Our target was the MnmC-like methyltransferase domain-containing protein from Oceanithermus.

Target sequence: MEVRPTGDGSLSLRHPVHGEGYHPAAGAVGQAERLYLRGSGAHADARPRIFELGFGLGVNFAVTLRHARRRGAFLDYRAVEAQPVPLEGLEAVLRPLDPELFARIAPHWGGSFAVATREFRLRLEVLRVQDWSPAGERIRYVYFDPFSPRADPEVWTPPVYRKMFDLLEPGGTLVTYSVAGRVRRGLADVGFGVERIPGWGGKRHWLRARRPA

Starting antibody Fv, with heavy (HC) and light (LC) chains each numbered sequentially: VH: DVQLQESGPSLVKPSQTLSLTCSVTGDSVTRHYWSWIRKFPGNRLEYMGYVFNSGNKFYNPSLKSRISITRDTSKNQYYLDLNSVTTEDTATYYCANLYRYYWGQGTLVTVSA VL: DIVLTQSPATLSVTPGNSVSLSCRASQSVSILLHWYQQKSHESPRLLIKYGSERLSGIPSRFRGRGRGTRFRLSINSVETEDFGMYFCQQILSNNTTFGGGTKLEIK

None of these binders was made or tested, so every structure and binding effect is a prediction.

## Mutant 1: LC 92

Once LC leucine 92 was changed to phenylalanine, the predicted interaction was severely undermined. In CDR-L3, the leucine had rested against target Ala103 and Pro107, whereas the mutant had no reliable placement. Perhaps the ring was too bulky in this setting. The starting design remained our template, the best so far.

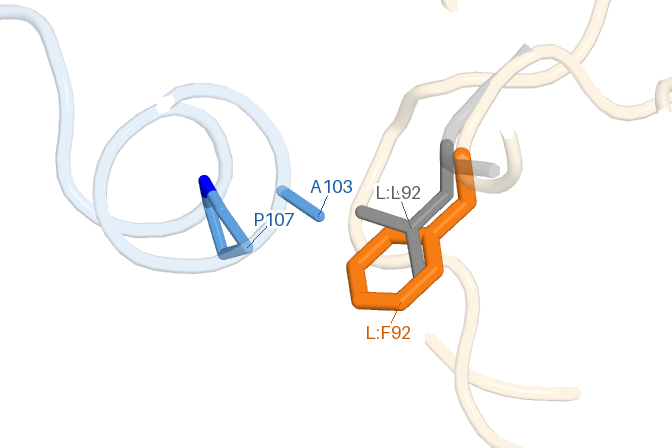
LC leucine 92 to phenylalanine, overlaid on the earlier pose by target Ala103 and Pro107, with the old side chain gray, the new orange and the target blue. Throughout, dashed lines are the polar contacts of just the one model drawn; only those that persist from model to model count as bonds in the text.

## Mutant 2: HC 99

In terms of predicted binding, HC tyrosine 99 to leucine was an improvement. The CDR-H3 tyrosine had packed against target Ala92; leucine kept that contact and added Glu91, suggesting that a smaller, aliphatic side chain fitted this helix better. This became the template.

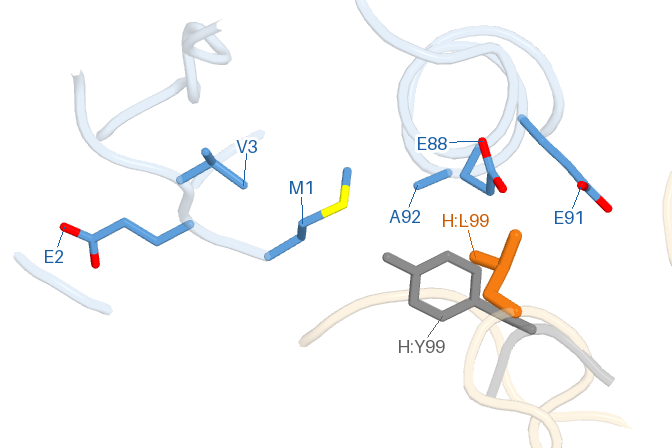
HC tyrosine 99 to leucine, with target Glu88, Glu91 and Ala92.

## Mutant 3: HC 33 and 99

With HC tyrosine 33 to tryptophan and HC leucine 99 back to tyrosine, affinity was estimated to be far below the template's. In CDR-H1, Tyr33 had hydrogen-bonded to target Glu91 and Arg95 and leaned on Pro96. No dependable complex emerged. Losing its hydroxyl may have mattered, but the previous gain was also undone.

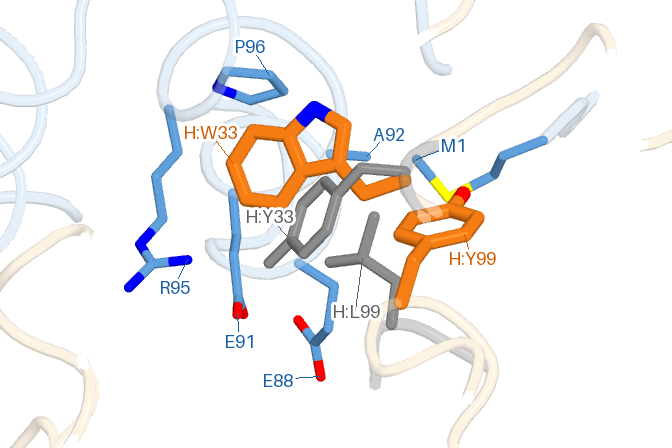
HC tyrosine 33 to tryptophan and leucine 99 to tyrosine, overlaid on the earlier pose by target Glu91, Ala92, Arg95 and Pro96.

## Mutant 4: LC 31 and 50

LC isoleucine 31 to leucine with LC tyrosine 50 to phenylalanine raised a flag: a large predicted affinity loss. Both original residues had touched target Leu87, and Tyr50, in CDR-L2, also lay against Glu88 and hydrogen-bonded to Glu91. The mutant could not be placed with confidence. Phenylalanine cannot make that bond, a plausible cause, though neither edit was tried alone.

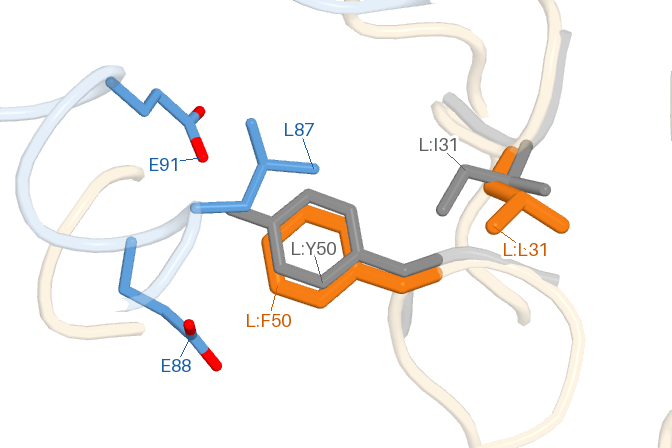
LC isoleucine 31 to leucine and tyrosine 50 to phenylalanine, overlaid on the earlier pose by target Leu87, Glu88 and Glu91.

## Mutant 5: HC 53 and 100

HC asparagine 53 to leucine and HC arginine 100 to leucine, applied together, yielded a binder predicted to be tighter. Neither position, in CDR-H2 and CDR-H3 respectively, held a steady contact before or after, so the benefit seemed indirect. The binder shifted, bringing HC Leu98 onto target Pro96, LC Leu32 onto Ala103 and LC Lys49 against Glu88, while contacts such as HC Phe52 with Pro96 lapsed. Both edits entered the template.

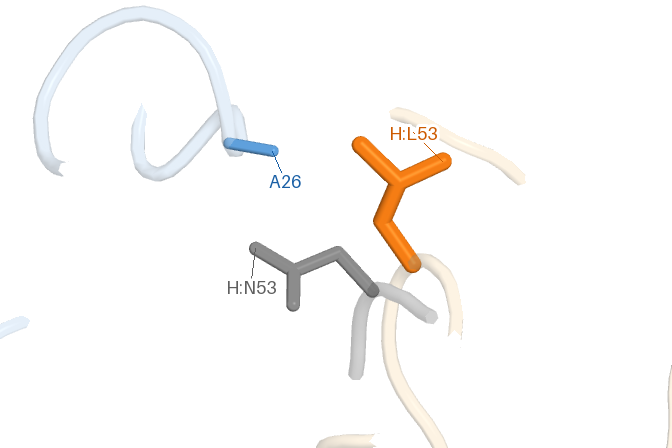
HC asparagine 53 to leucine near target Ala26, with the old binder overlaid on the new pose.

## Mutant 6: HC 58 and 101

Once HC phenylalanine 58 went to tyrosine and HC tyrosine 101 to lysine, the modelled interaction was greatly weakened. Position 58 had no stable contact either way. In CDR-H3, Tyr101 had grazed target Glu88, but lysine formed no salt bridge there. The binder moved, and LC Lys49 and Tyr50 lost their packing against Glu88, which may have contributed.

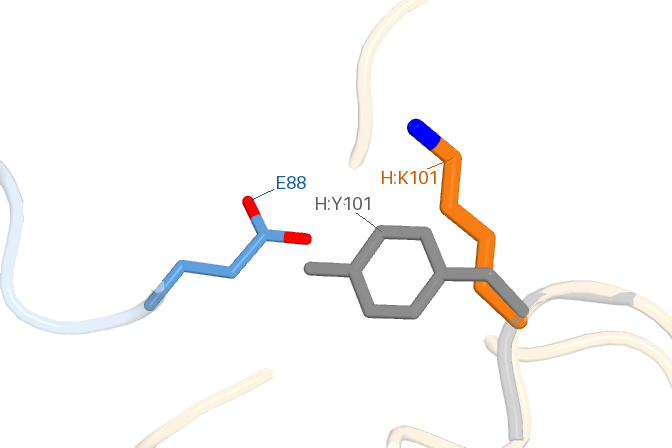
HC tyrosine 101 to lysine near target Glu88, with the old binder overlaid on the new pose.

## Mutant 7: HC 99 and LC 92

For predicted binding, HC leucine 99 to isoleucine with LC leucine 92 to phenylalanine was neither a gain nor a loss. Isoleucine kept the contacts with target Glu91 and Ala92, and phenylalanine the one with Ala103. So the ring that had been costly earlier was tolerated here, perhaps because the binder sat differently. The template stayed unchanged.

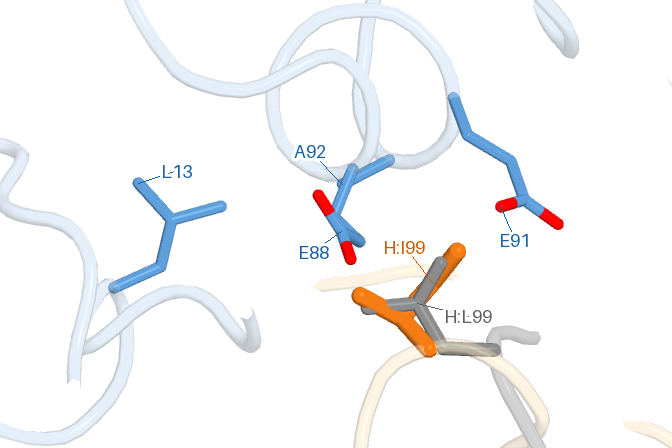
HC leucine 99 to isoleucine, with target Leu13, Glu88, Glu91 and Ala92.

## Mutant 8: HC 52 and LC 50

With HC phenylalanine 52 to methionine and LC tyrosine 50 to methionine, estimated affinity fell far below the template's. HC Phe52 had only brushed target Pro24, whereas LC Tyr50 had covered Leu87, Glu88 and Glu91 and hydrogen-bonded to the last. No convincing pose remained. Suspicion again fell on losing the tyrosine, although the edits were paired.

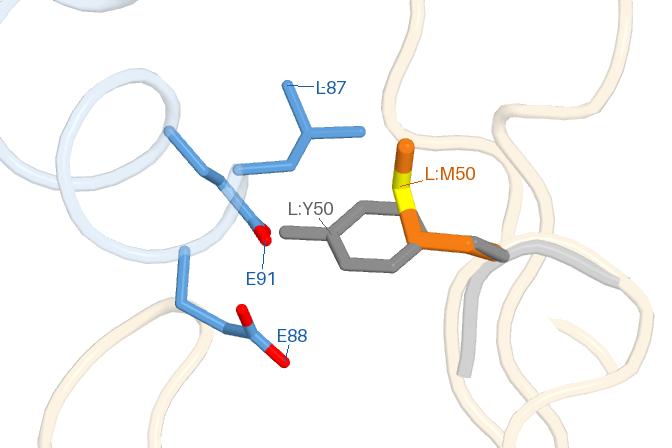
LC tyrosine 50 to methionine, overlaid on the earlier pose by target Leu87, Glu88 and Glu91.

## Mutant 9: LC 96

LC threonine 96 to aspartate was flagged as a predicted affinity loss. In CDR-L3, threonine had hardly reached target Arg95, and aspartate formed a salt bridge with it. But the binder shifted, and LC Leu32 and Tyr50 lost packing against target Ala103 and Glu91 respectively. The bridge may not have repaid those losses and the cost of stripping water from a charge.

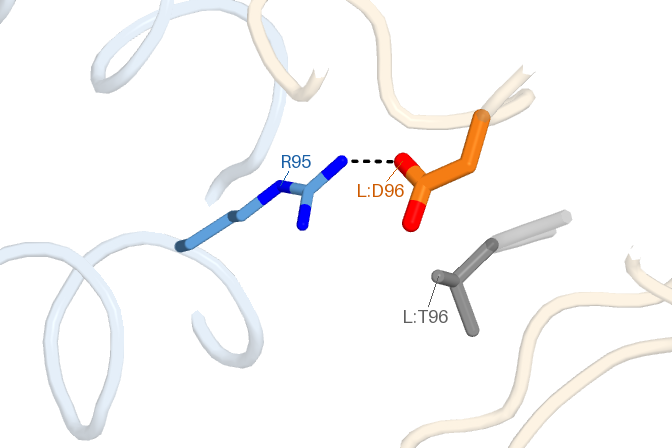
LC threonine 96 to aspartate, with target Arg95.

## Mutant 10: HC 98

HC leucine 98 to glutamate yielded a binder expected to be much looser. This CDR-H3 leucine had sat on target Ala92 and Pro96, and with glutamate no trustworthy pose appeared. A carboxylate probably suited that nonpolar patch poorly.

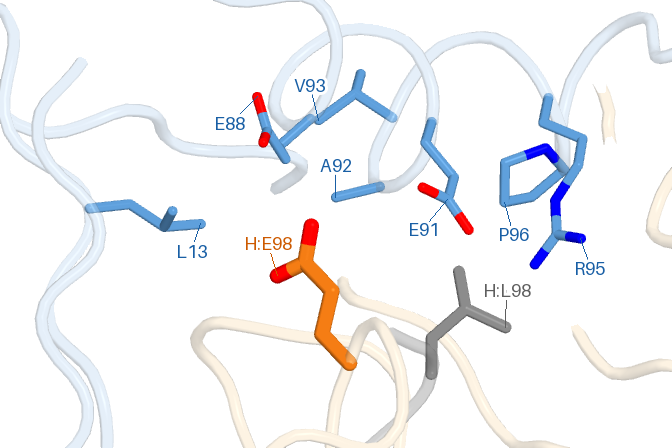
HC leucine 98 to glutamate, overlaid on the earlier pose by target Glu91, Ala92, Arg95 and Pro96.

## Mutant 11: LC 91 and 94

Once LC isoleucine 91 went to arginine and LC asparagine 94 to aspartate, the computed interaction was badly undermined. In CDR-L3, Ile91 had packed against target Glu91, Arg95 and Phe102, and Asn94 against Pro99. The new arginine made a salt bridge to Glu91, and the aspartate one to Arg95. Yet the arginine also sat near Arg95's positive charge, and much of the old packing disappeared, which probably outweighed both bridges.

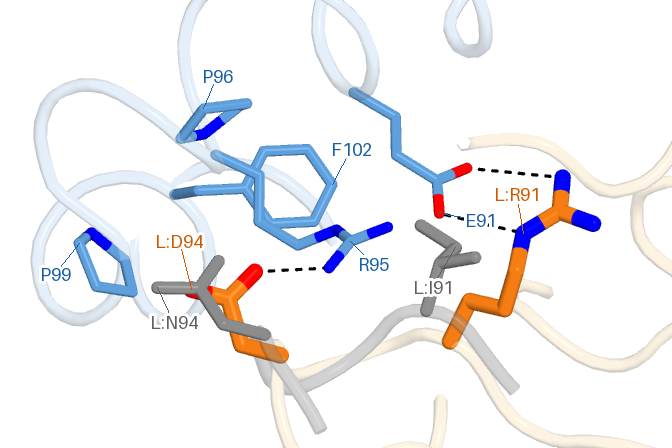
LC isoleucine 91 to arginine and asparagine 94 to aspartate, with target Glu91, Arg95, Pro99 and Phe102.

## Mutant 12: HC 98 and LC 96

In terms of predicted binding, HC leucine 98 to glycine with LC threonine 96 to leucine was a step backward. Glycine gave up target Ala92 and Pro96 and merely skimmed Arg95. The new LC leucine packed against Arg95, and HC Tyr33 and Tyr50 picked up contacts, but apparently too little to replace the missing side chain.

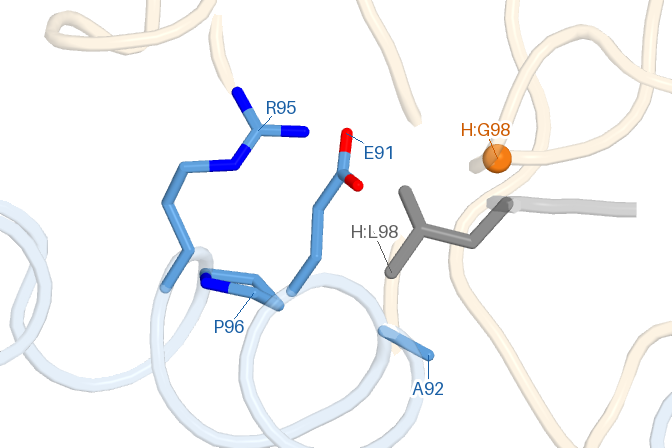
HC leucine 98 to glycine, with target Ala92, Arg95 and Pro96.

## Mutant 13: HC 52 and 98

With HC phenylalanine 52 to leucine and HC leucine 98 to phenylalanine, affinity was estimated to be close to the template's. HC Phe98 kept target Ala92 and Pro96 and added Arg95, while HC Leu52 reached Pro96 and HC Tyr33 left it. Position 98 seemed to accept another large hydrophobic residue, but neither edit was kept.

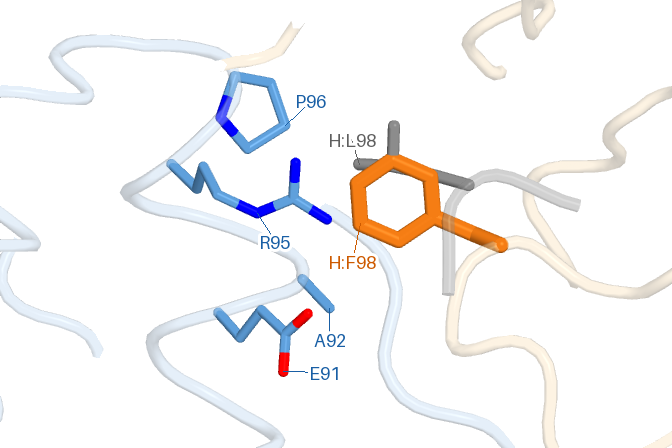
HC leucine 98 to phenylalanine, with target Ala92, Arg95 and Pro96.

## Mutant 14: HC 31

The flag on HC arginine 31 to valine was a large predicted affinity loss. In CDR-H1, a glancing contact with target His23 gave way to an equally faint one with Leu11. The binder moved and HC Leu98 came off target Pro96, but the local contacts did not explain so large a drop.

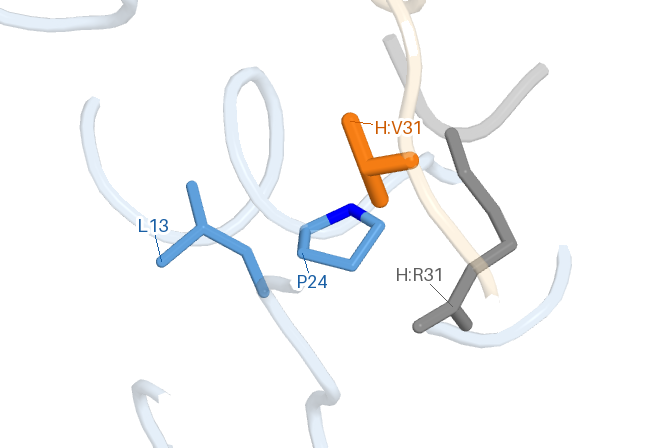
HC arginine 31 to valine near target Leu13 and Pro24, with the old binder overlaid on the new pose.

## Mutant 15: HC 56 and LC 91

HC asparagine 56 to threonine and LC isoleucine 91 to serine, applied together, yielded tighter predicted binding. The CDR-H2 threonine just grazed target Pro96, where asparagine had held no steady contact. Serine traded isoleucine's packing and backbone bond to target Arg95 for a hydrogen bond to Glu91, and LC Ser30 and Ile31 settled onto Pro107 and Leu87. A small, neutral donor may have suited this spot between opposite charges, though neither edit was isolated. Both joined the template.

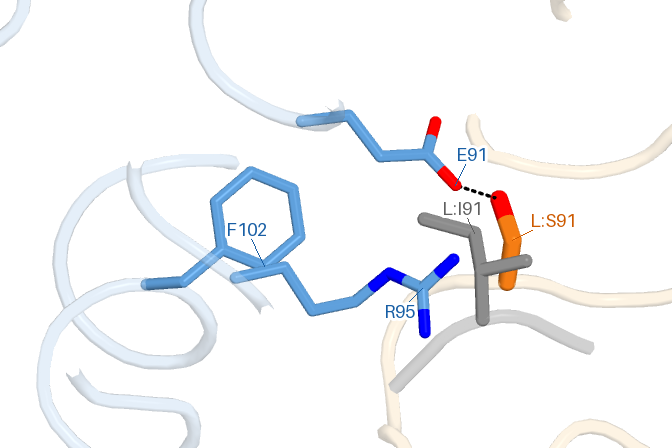
LC isoleucine 91 to serine, with target Glu91, Arg95 and Phe102.

## Mutant 16: HC 32 and 58

Once HC histidine 32 went to glycine and HC phenylalanine 58 to tyrosine, the predicted interaction was sharply weakened. In CDR-H1, His32 had hydrogen-bonded to target Asp8 and Ser10, while HC Phe58 had no lasting contact. The mutant found no reliable pose. Losing those bonds was a plausible cause, but HC Tyr58 had also featured in an earlier large loss.

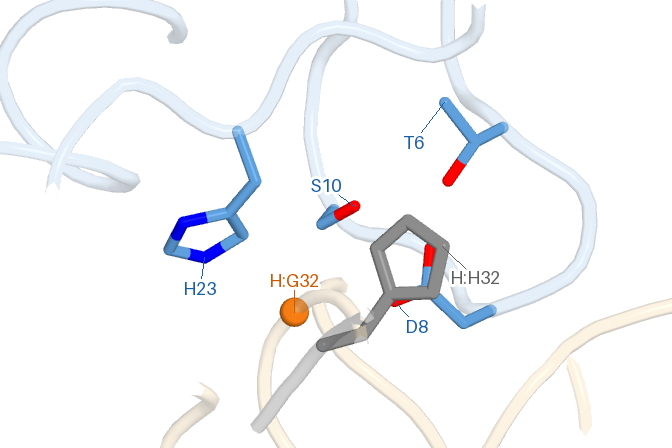
HC histidine 32 to glycine, overlaid on the earlier pose by target Thr6, Asp8, Ser10 and His23.

## What the predictions favored

The best design was mutant 15, predicted to bind far better than the start. It carried HC Leu53, Thr56, Leu99 and Leu100, and LC Ser91.

Final sequence: VH: DVQLQESGPSLVKPSQTLSLTCSVTGDSVTRHYWSWIRKFPGNRLEYMGYVFLSGTKFYNPSLKSRISITRDTSKNQYYLDLNSVTTEDTATYYCANLLLYYWGQGTLVTVSA VL: DIVLTQSPATLSVTPGNSVSLSCRASQSVSILLHWYQQKSHESPRLLIKYGSERLSGIPSRFRGRGRGTRFRLSINSVETEDFGMYFCQQSLSNNTTFGGGTKLEIK

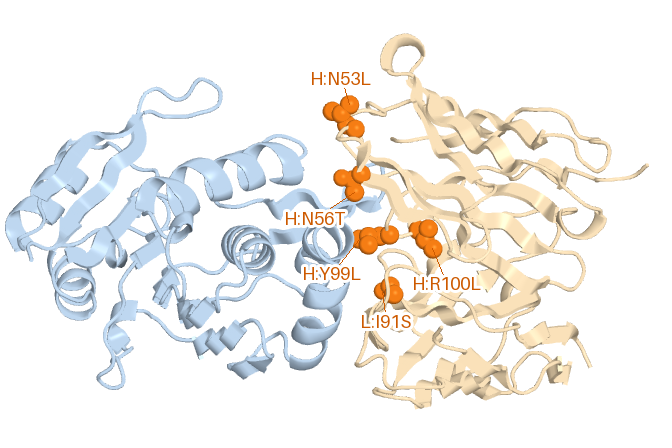
The final complex, with the target pale blue, the binder pale orange and side chains that differ from the start as orange spheres.

So what did this target want? The predictions favored hydrophobic side chains against its helical Ala92 and Pro96: a large one at HC 98, and leucine over tyrosine at HC 99. Around target Glu91 they favored neutral hydrogen-bond donors, LC Tyr50 and Ser91, and at target Asp8 and Ser10 they favored keeping HC His32, though all three inferences rested on paired edits. They also supported keeping HC Arg31 and the leucine pair at HC 53 and 100, despite little direct contact, and leucine was the safer choice at LC 92.

The things to avoid were charging or removing the side chain at HC 98, giving up the LC Tyr50 hydroxyl, and adding charges to CDR-L3 near target Glu91 and Arg95. There, new salt bridges came with lost packing and weaker predicted binding.